Let's start with the chemical problem. The target is a GYD domain-containing protein, and the patch we care about is built mostly from helices. It mixes small greasy areas with a dense scatter of charged side chains, acidic and basic, often close neighbors. A binder here has to bury some hydrophobic surface while giving those charges suitable partners, because a charge that is covered and left unpaired is costly.

The binder is a nanobody, and it reaches this patch with two of its loops, CDR2 and CDR3. Everything I say about structure and binding comes from computed models; nothing has been measured, and whether any of these designs really binds is unknown.

Target sequence: MATYVMLTNLTDEGRKTVKANPKRLKEVNKEVEAMGVKILAQYALLGPYDFINILEAPDNKTITKVALELGSRGTLQTMTMAAMPVDELSE

Starting nanobody sequence: QVQLQESGGGLVMTGGSLRLSCAVSGRTFSIAAMAWFRQAPGKEREFVSGMGLVTGFTYSADSVKDRFTISRDKTKNTVYLQMNSLKPEDTAVYYCAAIDKSRLGFMGSSDIYDYWGQGTQVTVSS

Modelled complex:
């Protein structure tokens, strides 16, 4: 299992969906988890991104598929970074 | 536009199998996901199984995940639902549905689906 940071932005279409049905944001989490990704933490942000997600997934392929599925609907854009606990660097 | 046509429904005995087909035509390049829903008399429509068409990811309702499998034939623009070990409670009208890519949400939620077939009856007898 590896850790990832995923920053997301709603597109114009995503914002329209959230305005019409705000619960849809939490429903996206169900789909992410159904794809084999665990959401460790999630926050709404101020600034150039709308959300930050701390994620756990088995490999890069799994997280890449999640990013593709989320982006395929034209409602979200993502930026994903591989991450690790800082303590692992001192081993 | 997108048109969906279901086939393969019918009468089957408890423990039997059926395979439903959903033929997709029209502007198919914009479809992000497809799913099967069902509605029994007097009940709300419920999600059965769905597939993300970009990655092939599949997801099924807990009540059917061990018995039903969604798949597709990319060459025929057709999505299938293989239903095994059928029970009387599986009796329903089964609908094929598709999501246009401009939808935020969970594929298990019926309100994000833009296109629906007319339905095919599945009846499971004792």
């Amino acid at each position: 299992m590896a850790t990832y940071v995923m920053l997301t932005n709603l597109t114009d279409e995503g914002r329209k969906t959230v305005k019409a049905n705000p619960k849809r944001l939490k429903e996206v989490n169900k789909e992410v988890e159904a794809m084999g990704v665990k959401i460790l933490a999630q926050y709404a942000l101020l600034g150039p991104y709308d959300f930050i997600n701390i994620l756990e997934a088995p490999d890069n392929k799994t997280i890449t598929k999640v990013a593709l599925e989320l982006g395929s609907r034209g409602t979200l854009q993502t930026m994903t970074m591989a991450a690790m606990p800082v303590d692992e660097l001192s081993e | 536009q997108v048109q969906l046509q279901e086939s393969g429904g019918g009468l089957v005995m408890t423990g039997g199998s059926l395979r439903l087909s959903c033929a997709v035509s029209g502007r198919t390049f914009s479809i992000a996901a497809m799913a099967w829903f069902r509605q029994a008399p007097g009940k709300e429509r419920e999600f059965v199984s769905g597939m993300g068409l970009v990655t092939g990811f599949t997801y099924s309702a807990d009540s059917v995940k061990d018995r039903f499998t969604i798949s597709r034939d990319k060459t025929k623009n057709t999505v299938y639902l293989q239903m095994n070990s059928l029970k009387p409670e599986d009796t329903a009208v089964y609908y094929c549905a598709a999501i246009d890519k401009s939808r935020l949400g969970f594929m298990g939620s019926s309100d994000i689906y833009d296109y629906w077939g007319q339905g095919t009856q599945v009846t499971v007898s004792s």

Residue numbers simply count along each chain as shown. In the starting model, the binder's L104, in CDR3, sits in a pocket lined by the target's T17, R24, V28, T75 and L76. F106, also in CDR3, lies against the target's E27, K30 and E31. From CDR2, F57 covers the target's A34 and M35, Y59 touches A34, and T55 hydrogen-bonds to E69. Each variant below changes the best design so far, and is judged against it.

## I99M

The first mutation swaps isoleucine for methionine at binder position 99, in CDR3. It is computed to be neutral, so the starting design stays the best so far. I99 makes only marginal contact with the target's R73, while M99 lies against it more fully. Both side chains are uncharged and greasy, so a little extra contact with a charged arginine probably has little to offer.

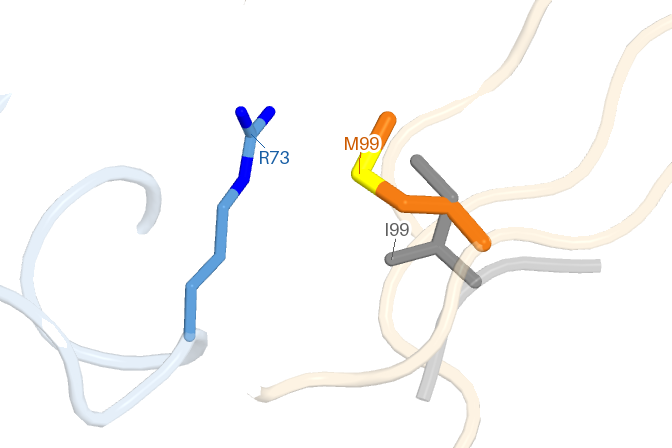
I99M beside the target's R73, with the old side chain in gray, the new one in orange and the target in blue. Throughout, dashed lines are the polar contacts of just the one model drawn; only those that persist from model to model count as bonds in the text.

## R103W

Next, arginine 103 in the binder's CDR3 becomes tryptophan. This variant is computed to be favorable, and W103 is carried forward. R103 had only grazed the target's R73 and T75. W103 packs against R73, and its backbone now hydrogen-bonds to both residues. A likely reason is that a broad aromatic surface covers R73 better than another positively charged side chain does. The neighborhood shifts too: F57 trades A34 for E69, and T55 keeps its hydrogen bond to E69 but loses its packing there.

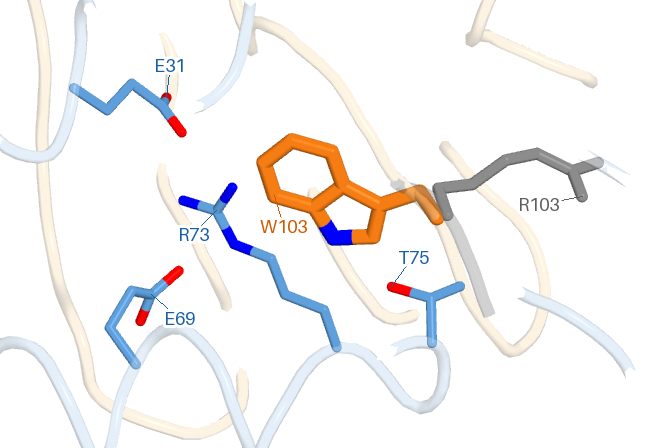
R103W in the model, with the target's E31, E69, R73 and T75.

## F57Y

At binder position 57, in CDR2, phenylalanine becomes tyrosine, which amounts to adding one hydroxyl group to the ring. The change is computed to be favorable, and Y57 joins W103 in the best design so far. F57 already packs on the target's E31, M35 and E69. Y57 keeps all of that and adds a hydrogen bond to E31. The inference is simple: the ring still covers M35, while the hydroxyl gives an acidic neighbor a polar partner.

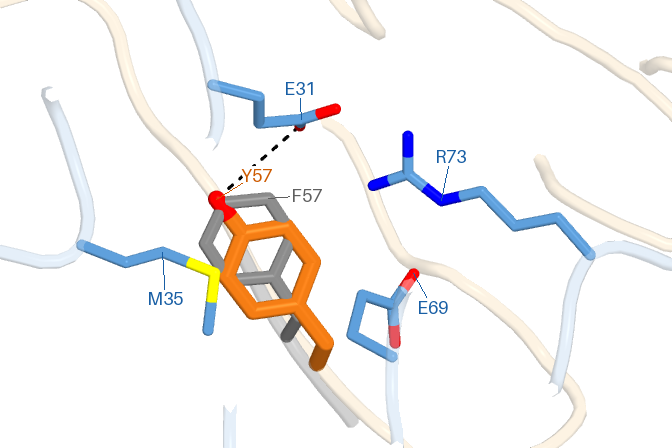
F57Y, drawn with the target's E31, M35, E69 and R73.

## Y57M

The same position now goes from tyrosine to methionine. Here the mutation is computed to be unfavorable, so Y57 stays. M57 still packs on the target's M35 and E69, but it loses both the packing and the hydrogen bond at E31. Elsewhere, the binder's D111 picks up a salt bridge with the target's R24, which evidently doesn't make up the difference in the prediction. Methionine is greasy enough for M35, but it has nothing polar to offer E31.

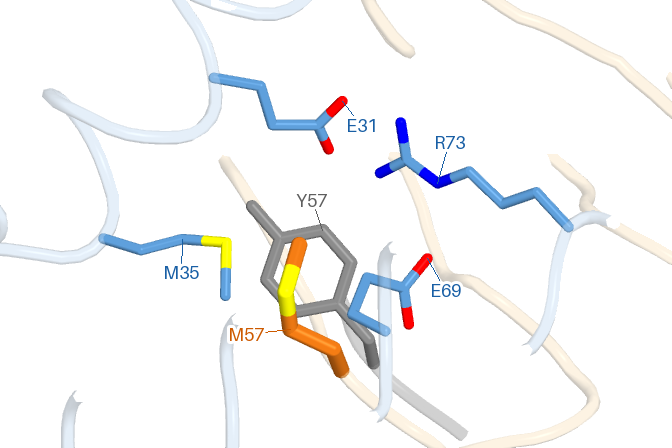
Y57M, with the target's E31, M35, E69 and R73.

## Y59N

Two residues along CDR2, tyrosine 59 becomes asparagine, a much smaller and more polar side chain. It is computed to be favorable, and N59 is carried forward with W103 and Y57. Y59 had packed on the target's A34. N59 gives up that contact and hydrogen-bonds to E31 instead. Satisfying a charged glutamate probably counts for more here than covering a small alanine.

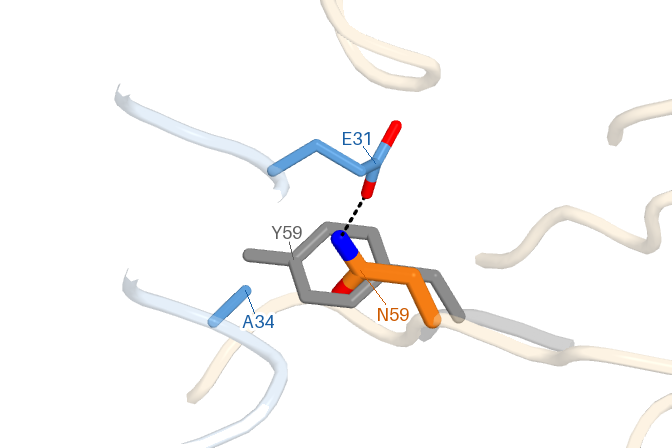
Y59N, shown with the target's E31 and A34.

## L104F

Now to the pocket. Leucine 104, in the binder's CDR3, becomes phenylalanine. This variant is computed to be unfavorable, and L104 stays. The contact list alone would not tell you so: F104 keeps every contact that L104 makes, including the backbone hydrogen bond to the target's R24, and also reaches L10, V18 and L25. One plausible reading is that the bulkier ring fits the pocket less comfortably, though the contacts themselves don't show it.

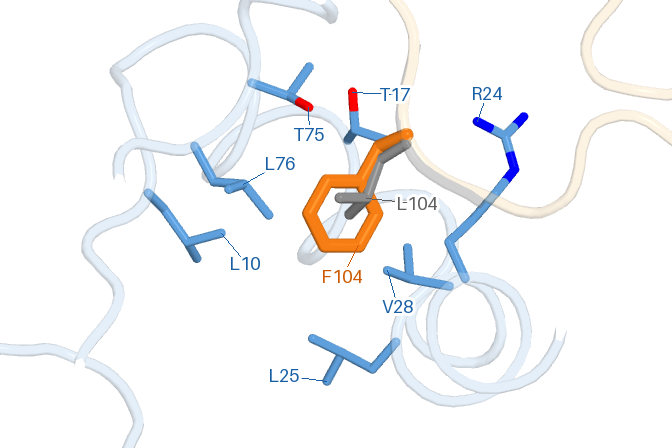
L104F among the target's L10, T17, R24, L25, V28, T75 and L76.

## F106V

Phenylalanine 106, further along CDR3, is cut down to valine. The variant is computed to be strongly unfavorable, and F106 stays. F106 lies across the target's E27, K30 and E31; V106 still touches the two glutamates but no longer reaches K30. Other contacts go as well: Y57's hydrogen bond to E31, S109's to E27, and D111's salt bridge with K23, although D111 now pairs with R24. A small side chain probably leaves too much of this charged surface uncovered.

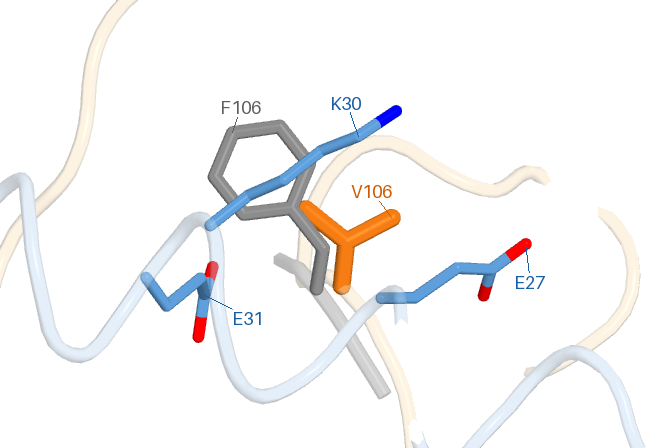
F106V, with the target's E27, K30 and E31.

## F106L

What if the replacement at 106 is larger, leucine rather than valine? The mutation is still computed to be strongly unfavorable, so the best design so far is unchanged. Like valine, L106 touches the target's E27 and E31 but not K30. S109's hydrogen bond to E27 is lost again, while D111 gains a salt bridge with R24. Since leucine is thoroughly hydrophobic, greasiness alone doesn't seem to be enough; the breadth of the aromatic ring appears to matter.

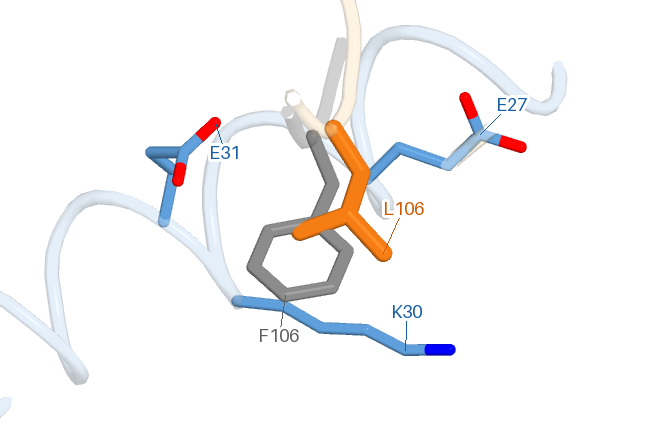
F106L, with the target's E27, K30 and E31.

## D111E

Aspartate 111, near the end of the binder's CDR3, becomes glutamate: same charge, slightly longer side chain. The effect is computed to be neutral, and D111 stays. D111 forms a salt bridge with the target's K23, whereas E111 loses it and only brushes R24. You might expect a penalty for that. Perhaps a negative charge is comfortable anywhere near these two basic residues, but the contacts don't settle the matter.

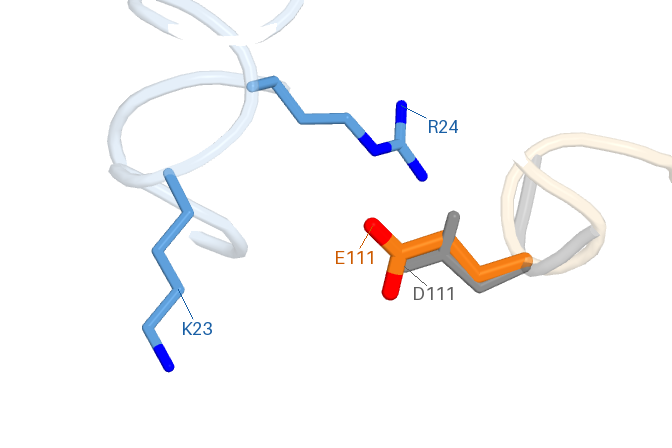
D111E near the target's K23 and R24.

## W103Q

We return to position 103, where tryptophan becomes glutamine. This one is computed to be strongly unfavorable, and W103 stays. Q103 gains a hydrogen bond to the target's R24, but the packing on R73 and the backbone hydrogen bonds to R73 and T75 all disappear. N59 also loses E31, and D111 loses K23. New contacts from T55 to E69 and from S102 to E13 and R73 don't rescue the prediction. Glutamine is uncharged, like tryptophan, so removing the arginine's charge is not the whole story at 103; the large aromatic surface seems to be what counts.

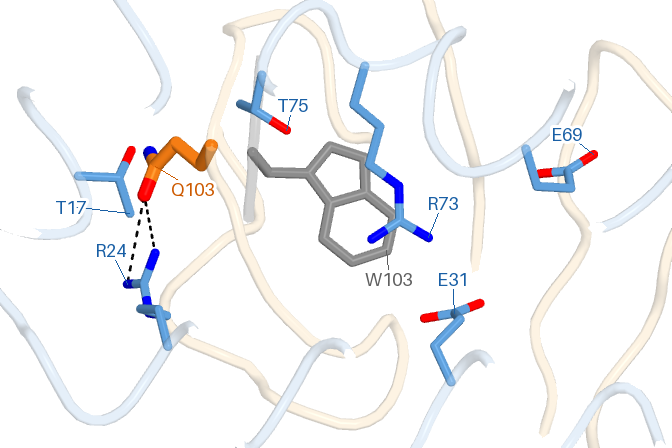
W103Q, with the target's T17, R24, E31, E69, R73 and T75.

## L104I

Back in the pocket, leucine 104 becomes isoleucine, its isomer. Even this small change is computed to be unfavorable, and L104 stays. I104 touches everything L104 did, plus the target's V18, but the backbone hydrogen bond to R24 is gone. Isoleucine has the same size and greasiness with its branch closer to the backbone, so shape is the likeliest culprit.

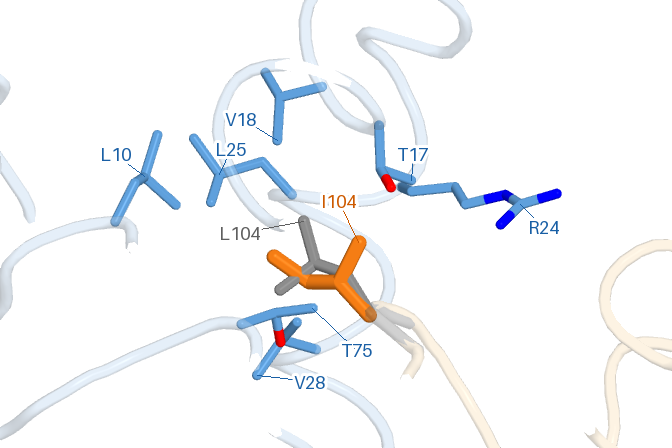
L104I among the target's L10, T17, V18, R24, L25, V28 and T75.

## I112G

Isoleucine 112, next to D111 in the binder's CDR3, becomes glycine and so loses its side chain. The variant is computed to be unfavorable, and I112 is kept. I112 packs on the target's R24, while G112 hardly makes contact. L104's backbone hydrogen bond to R24 also goes. D111's backbone gains one to the same residue, but its side chain ends up near E27, a like charge. The simplest inference is that the missing hydrophobic bulk leaves R24 less well covered.

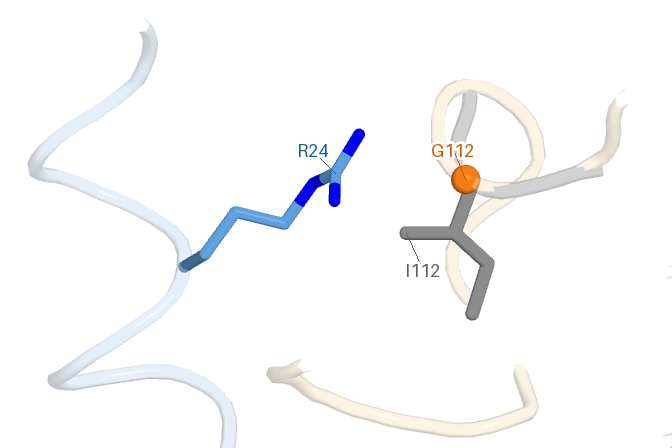
I112G beside the target's R24.

## L104M

The pocket gets another greasy candidate, with leucine 104 becoming methionine. This time the mutation is computed to be neutral, and L104 stays by default. M104 keeps the backbone hydrogen bond to the target's R24. It gives up V28 and L76 and picks up G14, V18 and L25, while D111 loses its salt bridge with K23. Methionine is unbranched and flexible, which may let it find an equally good set of hydrophobic neighbors.

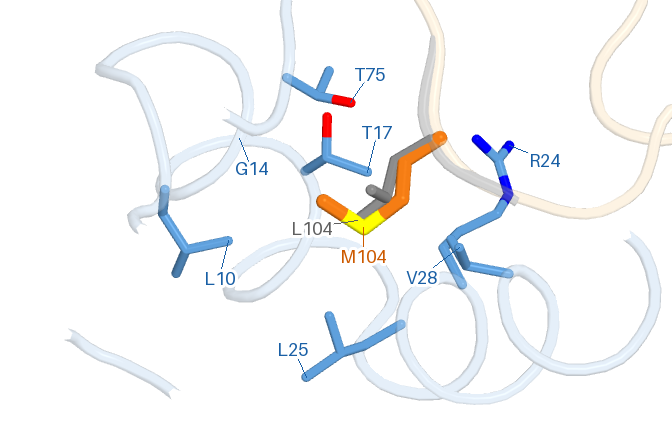
L104M, with the target's L10, G14, T17, R24, L25, V28 and T75.

## F106S

Phenylalanine 106 now becomes serine, small and polar. It is computed to be strongly unfavorable, and F106 stays. S106 touches only the target's E27, having lost K30 and E31. D111 also swaps its salt bridge with K23 for an uneasy position near E27, another negative charge. A small hydroxyl group evidently can't replace the broad ring, even on a surface this polar.

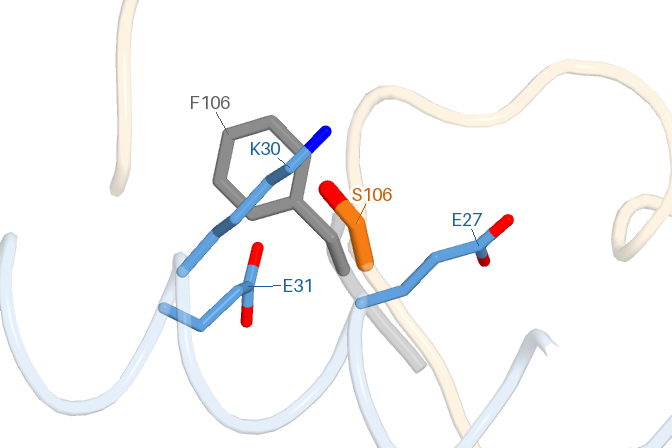
F106S, with the target's E27, K30 and E31.

## G105H

Between the pocket residue and that ring sits glycine 105, which here becomes histidine. The prediction is computed to be strongly unfavorable, and G105 stays. G105 makes a backbone hydrogen bond to the target's R73. For H105 the modelling doesn't settle on a trustworthy placement, so there are no new contacts to interpret. A reasonable guess is that this tight stretch has no room for a bulky side chain.

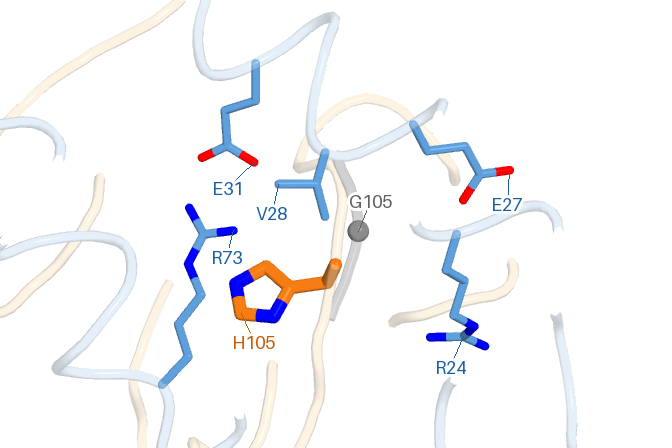
G105H, drawn with the target's R24, E27, V28, E31 and R73.

## S102D

Serine 102, earlier in the binder's CDR3, becomes aspartate. It is computed to be neutral, and S102 stays. The side chain keeps its contact with the target's G74 and now also touches E13. That is hardly a natural partner, since both carry negative charge, so the extra contact probably brings no real benefit.

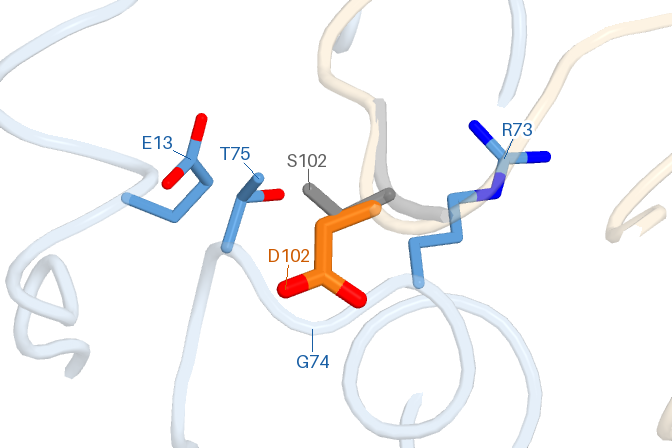
S102D, with the target's E13, R73, G74 and T75.

## L104R

One more change in the pocket: leucine 104 becomes arginine. The variant is computed to be strongly unfavorable, and L104 stays. No reliable placement emerges for R104, so we can only reason from what L104 was doing, which is filling a largely hydrophobic pocket beside the target's R24. A long, positively charged side chain suits neither the pocket nor that neighbor.

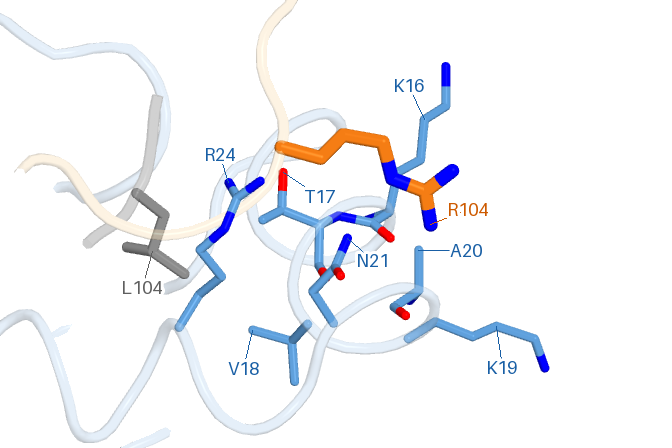
L104R laid onto the earlier design's pose, with the target's K16, T17, V18, K19, A20, N21 and R24.

## T55L

Finally, threonine 55 in the binder's CDR2 becomes leucine. The swap is computed to be neutral, and T55 stays. T55 hydrogen-bonds to the target's E69; L55 gives that up and packs on L68 and S72 instead. A polar contact is traded for a greasy one, and the two seem roughly to balance.

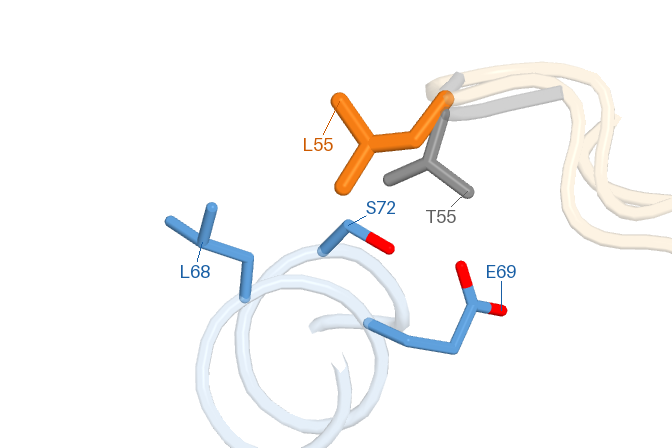
T55L, with the target's L68, E69 and S72.

## What this target wants

The overall best design carries three mutations, R103W, F57Y and Y59N, and is computed to be strongly favorable relative to the start.

Final nanobody sequence: QVQLQESGGGLVMTGGSLRLSCAVSGRTFSIAAMAWFRQAPGKEREFVSGMGLVTGYTNSADSVKDRFTISRDKTKNTVYLQMNSLKPEDTAVYYCAAIDKSWLGFMGSSDIYDYWGQGTQVTVSS

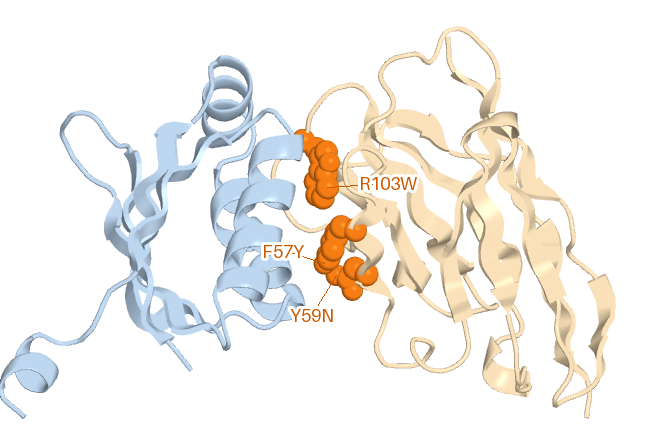
The whole modelled complex, with the target in pale blue, the binder in pale orange and the side chains that differ from the start as orange spheres.

So what do the predictions favor? In CDR3, they favor a broad aromatic at two places. Position 106 wants phenylalanine across the target's E27, K30 and E31; valine, leucine and serine all fall far short. Position 103 wants tryptophan against R73, ahead of both arginine and glutamine.

Between them, position 104 wants a hydrophobic side chain of the right shape. Leucine and methionine are predicted to serve equally well, isoleucine and phenylalanine less well, and arginine is the one to avoid. Keep glycine at 105, at least in preference to histidine, and keep some hydrophobic bulk at 112 to cover R24.

In CDR2, the target's E31 is the residue to satisfy. Tyrosine at 57 combines a ring over M35 with a hydrogen bond to E31, and asparagine at 59 reaches the same glutamate.

Positions 55, 99, 102 and 111 look tolerant of the single swap modelled at each, which doesn't mean they would accept anything. The general lesson is to cover the charged side chains with broad aromatic surface, offer the glutamates a polar partner, and be wary of trimming the large residues or crowding the tight ones. All of that is a reading of predictions, waiting for an experiment.